# Side-chain swaps in a minibinder against proteasome assembly chaperone 4

The target was proteasome assembly chaperone 4: MEPVSRSITLHNFCERICEQTVHFHVMGMQDGFFLWVGLSSSLSNLAVAMCSRFDSVPLSTLVLGDKSDTTSCSLAQRLAKKTKKQVFASVNIPSNDCHLMLQIEKRIKEEMEAFPDKF

The starting binder was: SPLPTAKEFLELILNASIEGIKVLKRMLKNDKSLSEDERKFAKRVIKNFKKFVADLKEAIAQQ

A model of the two together, with the target as the first chain:
């Protein structure tokens, strides 16, 4: 996929998961990426994570949204640990659907393996 | 369910990033309990968000 600008790339895909069409939008940038995942065009939360030089658990914070919903922070932390990059994540699916989230995260990891340069 | 256009998606992300910068700046100014690592993290995120916002504006202008 060609970049949208000289410093940002786009990688978009969708998948039928648990009888729902889940959309994934990835924006690669210098030293990190932005991942949006959701069922419809909305953005109710945004988390960011990156590895600290002092410990193995990435630092993370919720920048937008309800602090009681830890889904975006948890995903950002896991992906930052995996990639050693700064990860922005926005998860826009029902937070109480743990099975759907497990399948979503599995699909993200599969895409990262298939197209590592897009993350 | 509706699919966002590329421009609609970029604008959604841009707006959220601008709000994120505001939130992080308020945290740095107002939260005296932040550790030094938390302060460095927030400052680095703000720097990266500012660059990201500039790049997003350029990308939207090319749509």
């Amino acid at each position: 996929m060609e970049p949208v600008s000289r410093s940002i790339t786009l990688h978009n895909f969708c998948e039928r998961i648990c009888e729902q069409t889940v959309h994934f939008h990835v924006m690669g940038m210098q030293d990190g990426f932005f991942l949006w995942v959701g069922l419809s065009s909305s953005l109710s939360n945004l988390a960011v994570a990156m590895c600290s030089r002092f410990d193995s658990v990435p630092l993370s914070t919720l920048v937008l949204g309800d602090k009681s919903d830890t889904t975006s922070c948890s995903l950002a932390q896991r992906l930052a640990k995996k990639t050693k990059k700064q990860v922005f994540a926005s998860v826009n699916i029902p937070s109480n659907d743990c099975h759907l989230m497990l399948q979503i995260e599995k699909r993200i990891k599969e895409e990262m393996e298939a197209f590592p340069d897009k993350f | 369910s509706p699919l966002p256009t590329a421009k609609e998606f970029l604008e959604l992300i841009l707006n959220a990033s601008i709000e994120g910068i505001k939130v992080l700046k308020r945290m740095l100014k107002n939260d005296k309990s932040l550790s030094e690592d938390e302060r460095k993290f927030a400052k680095r995120v703000i720097k990266n968000f500012k660059k990201f916002v500039a790049d997003l504006k350029e990308a939207i202008a090319q749509q």

All structures and outcomes below were predicted by computer, and none was tested in the laboratory.

## Design 1: A16->I

The swap A16->I was predicted to destabilize the complex. In the binder's first helix, A16 had rested against target L43. The isoleucine variant could not be placed reliably, so its contacts offered no explanation. The starting binder remained the working design.

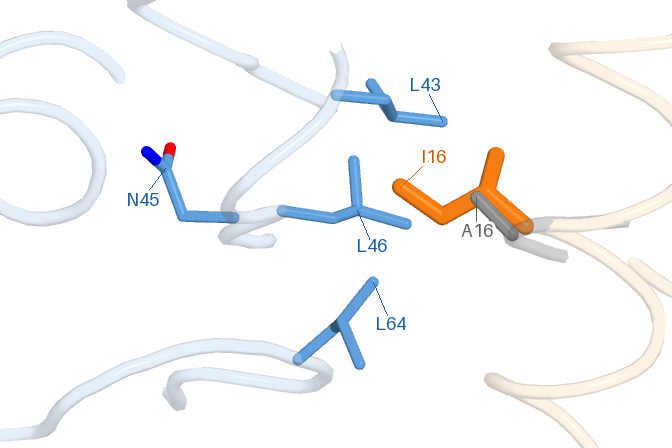
A16->I near target L43, N45, L46 and L64, with the old side chain gray, the new one orange and target residues blue. Throughout, dashed lines are the polar contacts of just the one model drawn; the description keeps to bonds found in a majority of the models.

## Design 2: R44->L

With R44->L, predicted affinity held steady. Either side chain at this second-helix position lay against target M50, suggesting that leucine could stand in for arginine's hydrocarbon stem. Binder D55 lost its hydrogen bond to target S7, and the swap was not kept.

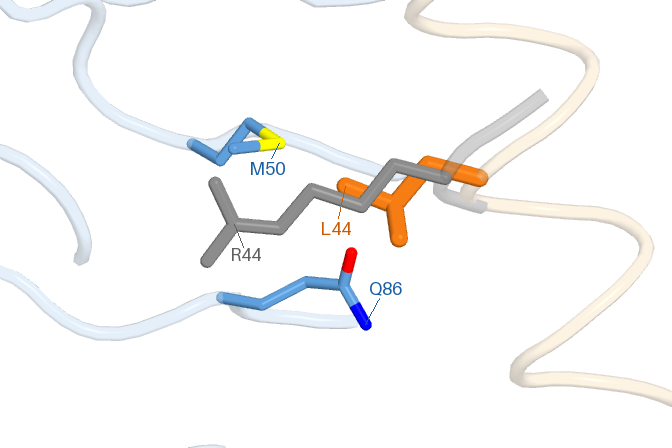
R44->L beside target M50 and Q86.

## Design 3: L3->I

L3->I left predicted affinity about the same. In the binder's N-terminal loop, isoleucine met target H23 as the similarly sized leucine had. The working design retained leucine.

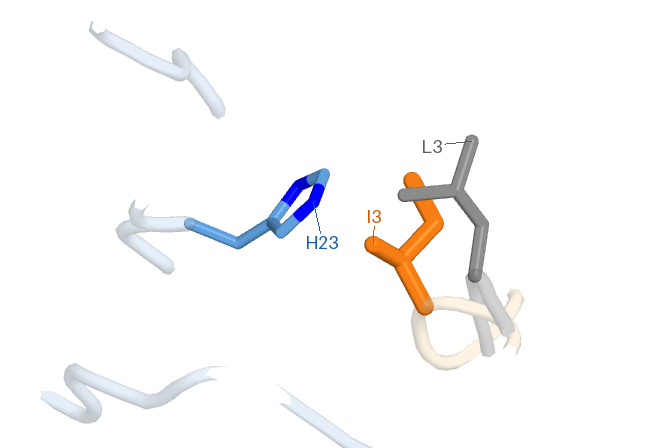
L3->I beside target H23.

## Design 4: P4->F

With P4->F, predicted affinity rose sharply. The loop proline had touched only target S41, whereas phenylalanine also reached H25 and W36, and its backbone hydrogen-bonded to H25. Binder L3 gained contacts with target W36, S40 and S41. Aromatic packing probably helped seat the loop, outweighing contacts lost along the helices. The swap entered the working design.

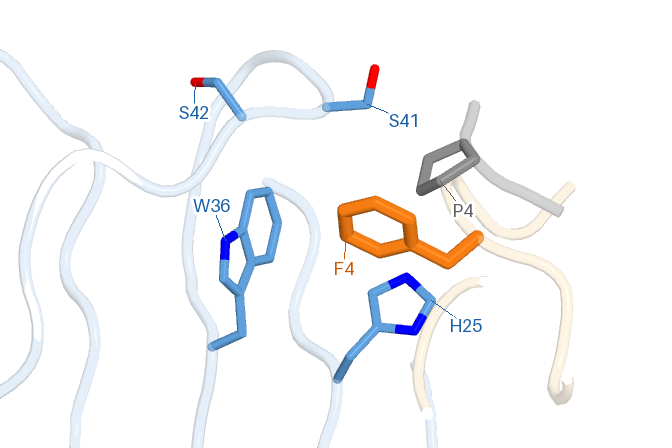
P4->F among target H25, W36, S41 and S42.

## Design 5: I13->F

I13->F was predicted to stabilize the complex. From the first helix, isoleucine had contacted target M27 and F34; phenylalanine added M29, L46 and F88. The larger ring seemed to cover this hydrophobic strand surface more fully. Although binder F4 lost its backbone hydrogen bond, the swap was carried forward.

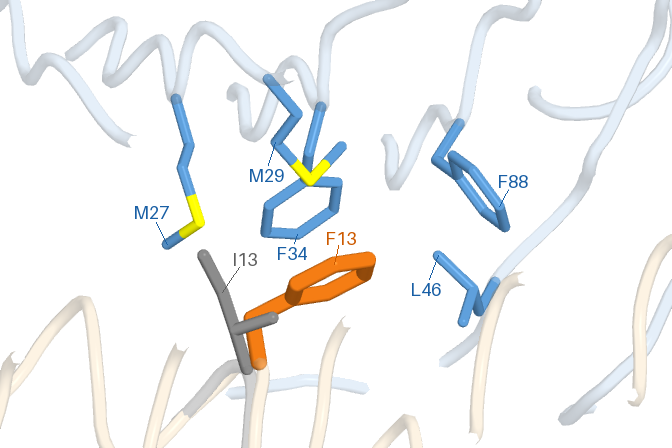
I13->F with target M27, M29, F34, L46 and F88.

## Design 6: L12->Q/D55->E

Under L12->Q/D55->E, predicted affinity fell. In the first helix, L12 had lain against target W36 and L43, but glutamine kept only L43. In the second, E55 preserved aspartate's hydrogen bond to target S7. Poorer hydrophobic packing at position 12 was a plausible cause, though neither swap was tested alone. Both were dropped.

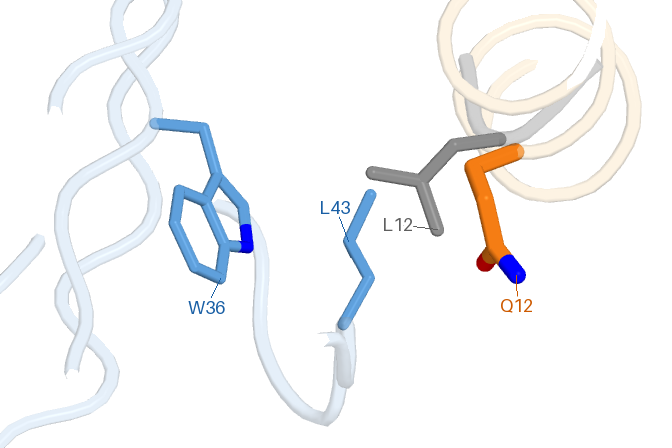
L12->Q beside target W36 and L43.

## Design 7: F41->G

F41->G was predicted to destabilize the complex severely. This second-helix ring had spanned target V48, M50, L59, S60 and T61, while glycine only grazed L59. Removing the side chain probably uncovered that patch and may also have loosened the helix. Phenylalanine stayed.

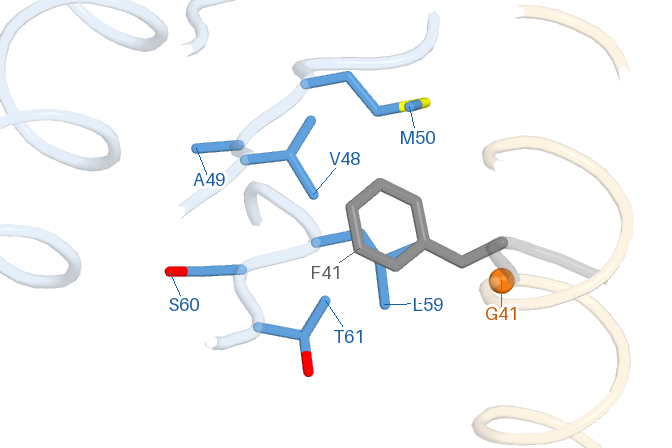
F41->G with target V48, A49, M50, L59, S60 and T61.

## Design 8: L3->T/F9->L

The pair L3->T/F9->L sent predicted affinity steeply down. Threonine still hydrogen-bonded to target H25 but lost leucine's contacts with W36 and S41. In the first helix, L9 retained target L10, H25 and M27 but missed V26, F34 and W36, which phenylalanine had reached. Thinner packing around target W36 may have mattered, but the blame could not be divided. Neither swap was kept.

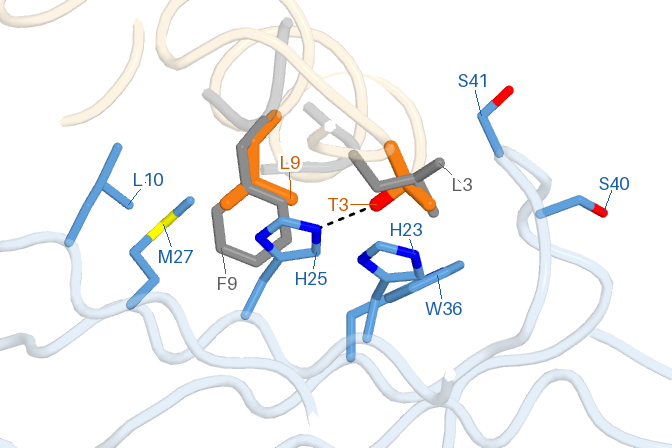
L3->T/F9->L among target L10, H23, H25, M27, W36, S40 and S41.

## Design 9: V23->A

V23->A made little difference to predicted affinity. Both side chains at this first-helix position merely brushed target V63 and L64, so there was apparently little packing to lose. The working design kept valine.

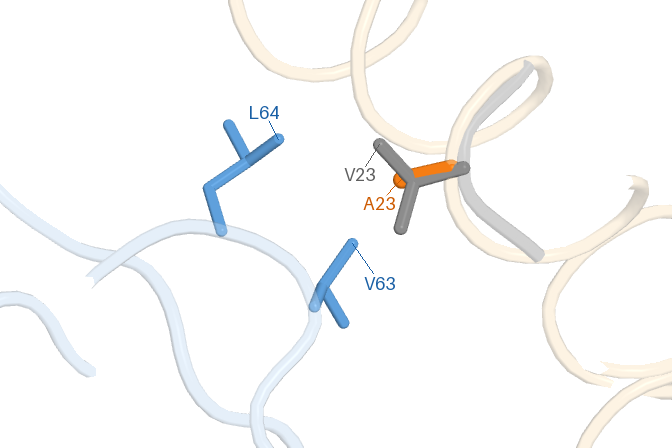
V23->A near target V63 and L64.

## Design 10: M27->R/N48->I

Together, M27->R/N48->I were predicted to stabilize the complex. Binder M27, in the first helix, had made no lasting contact; arginine hydrogen-bonded to target T61 and the backbone of L62. In the second helix, I48 traded asparagine's hydrogen bond to target Q86 for packing against M50 and F88. Either arginine's long polar reach or the added hydrophobic contact could have helped. Both swaps joined the working design.

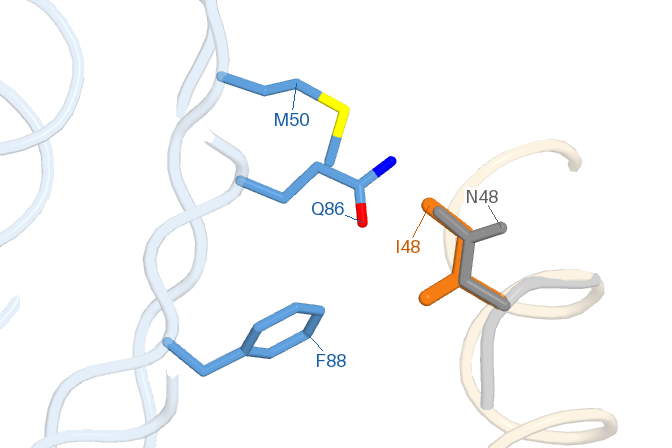
N48->I with target M50, Q86 and F88.

## Design 11: F52->I

After F52->I, predicted affinity was essentially unchanged. Isoleucine maintained this second-helix position's contacts with target M29 and F88, suggesting that a hydrophobic side chain sufficed without a ring. The swap was not adopted.

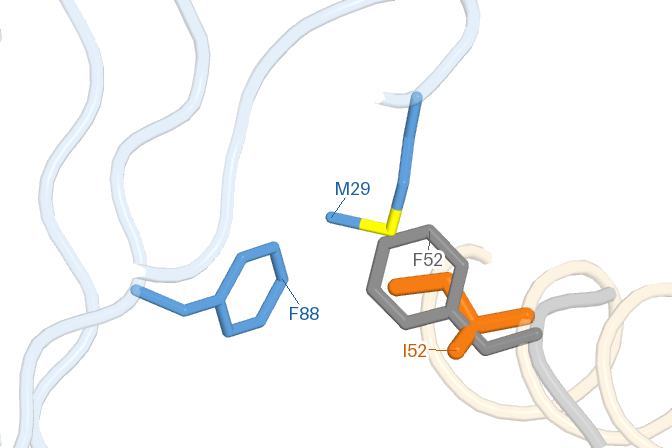
F52->I beside target M29 and F88.

## Design 12: F4->Q

F4->Q was predicted to destabilize the complex. Glutamine found no consistent partner where phenylalanine had met target H25, W36 and S41. Neighboring binder L3 also lost target H23, W36 and S40, supporting the idea that nonpolar bulk at position 4 held the loop down. F4 was retained.

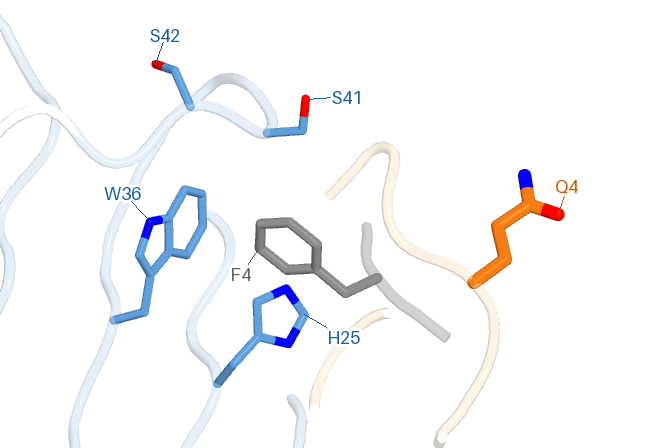
F4->Q near target H25, W36, S41 and S42.

## Design 13: L3->Q

With L3->Q, predicted affinity stayed level. Glutamine preserved leucine's packing against target H23, W36, S40 and S41 and its backbone hydrogen bond to H25. An added hydrogen bond to target H23 brought no evident benefit, perhaps because it replaced bonds to water. Leucine stayed.

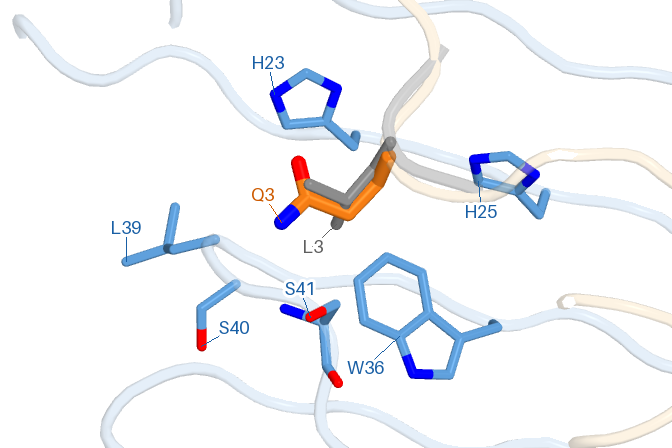
L3->Q among target H23, H25, W36, L39, S40 and S41.

## Design 14: A16->I

Repeated on the current working design, A16->I hardly moved predicted affinity. Isoleucine extended beyond alanine's partner, target L43, to F34, L46 and L64, but binder L12, F13 and L24 lost target W36, L46 and V63, respectively. Gains and losses may have cancelled, and the contrast with design 1 suggested that context mattered. Alanine remained.

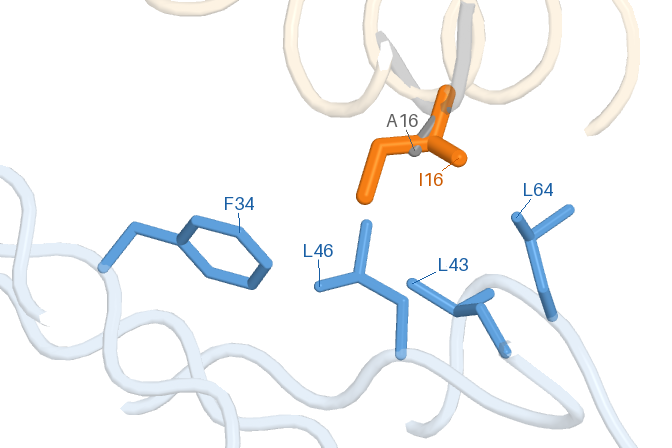
A16->I with target F34, L43, L46 and L64.

## Design 15: L3->I

L3->I again had no clear effect on predicted affinity. Isoleucine matched leucine's packing against target H23, W36, S40 and S41, while the backbone hydrogen bond to H25 disappeared without apparent cost. The swap was set aside.

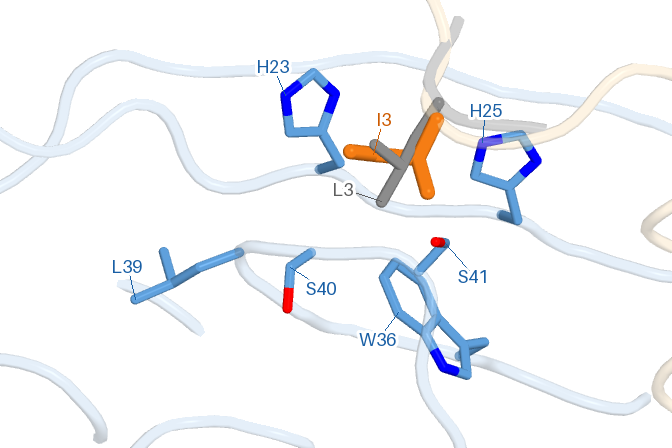
L3->I among target H23, H25, W36, L39, S40 and S41.

## Design 16: A16->W/F49->H

A16->W/F49->H was predicted to destabilize the complex greatly. Tryptophan kept target L43 and added F34, L46, L64 and S90, while binder L12 lost target W36. In the second helix, histidine held only target F88, giving up phenylalanine's contacts with L46 and V63. Crowding at position 16, polarity at 49, or both could have been responsible. The pair was rejected.

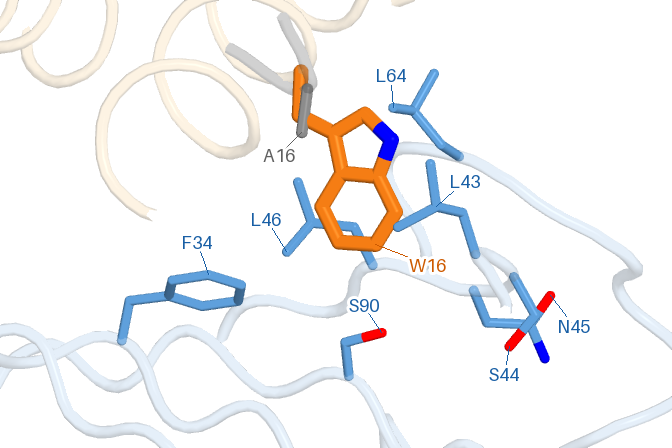
A16->W with target residues including F34, L43, L46, L64 and S90.

## Design 17: I48->Q

I48->Q left predicted affinity much as before. Glutamine kept target M50, lost F88 and hydrogen-bonded to Q86. This tolerance of a polar residue hinted, without proof, that binder R27 had contributed to the gain in design 10. Isoleucine was retained.

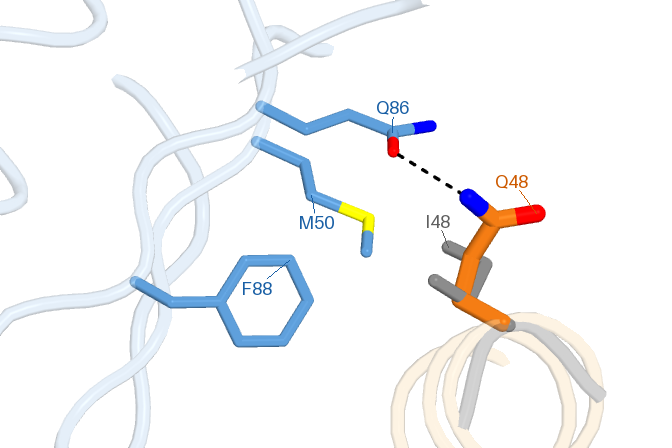
I48->Q beside target M50, Q86 and F88.

## Design 18: L3->I/F4->M

With L3->I/F4->M, predicted affinity showed little change. Methionine reached target H25, W36 and S41 as phenylalanine had, suggesting that a flexible nonpolar chain could replace the ring. Binder I3 kept target H23, W36 and S40 but lost S41 and the backbone hydrogen bond to H25. Neither swap was adopted.

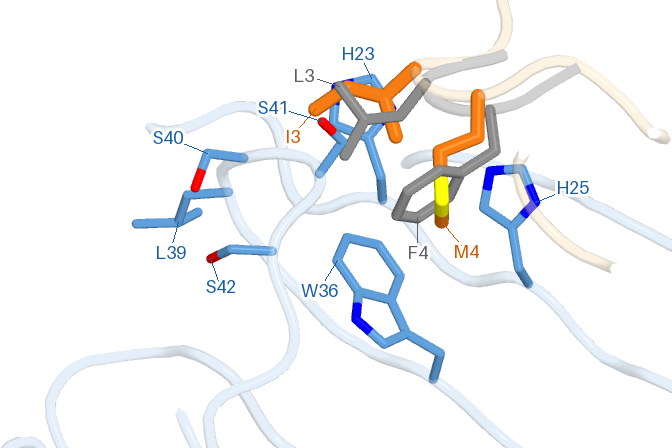
L3->I/F4->M with target residues including H23, H25, W36, S40 and S41.

## What the predictions favored

Design 10 was the best overall, carrying P4->F/I13->F/M27->R/N48->I, with predicted affinity far above that of the starting binder.

Its sequence was: SPLFTAKEFLELFLNASIEGIKVLKRRLKNDKSLSEDERKFAKRVIKIFKKFVADLKEAIAQQ

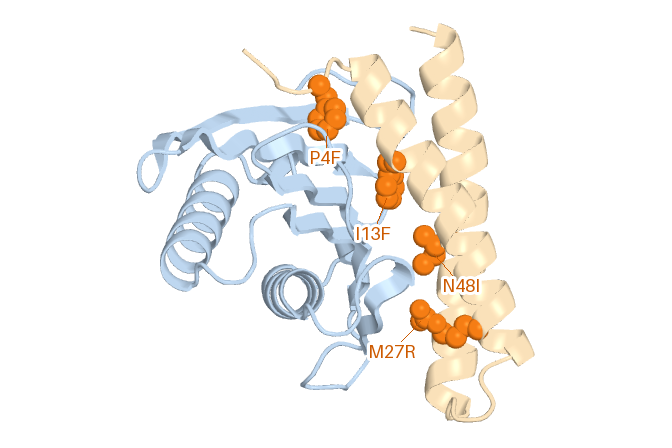
The final complex, with the target pale blue, the binder pale orange and side chains that differ from the start as orange spheres.

The predictions favored broad hydrophobic coverage of the target's strands. The clearest cases were binder F13 over target M27, M29, F34, L46 and F88; binder F41 over target V48, M50 and L59 to T61; and a large nonpolar residue at binder position 4, phenylalanine or methionine, against target H25 and W36.

Paired swaps gave less certain support for keeping binder F9 and F49 aromatic, L12 hydrophobic and A16 small, and for R27 as a hydrogen-bond donor to target T61 and L62. Binder positions 3, 23, 44, 48 and 52 each tolerated the single swaps tried.

The changes to avoid, by these predictions, were glycine at binder position 41, proline or glutamine at 4, and the pairs L12->Q/D55->E, L3->T/F9->L and A16->W/F49->H. Extra bulk at position 16 never came with higher predicted affinity, even when it reached more of the target.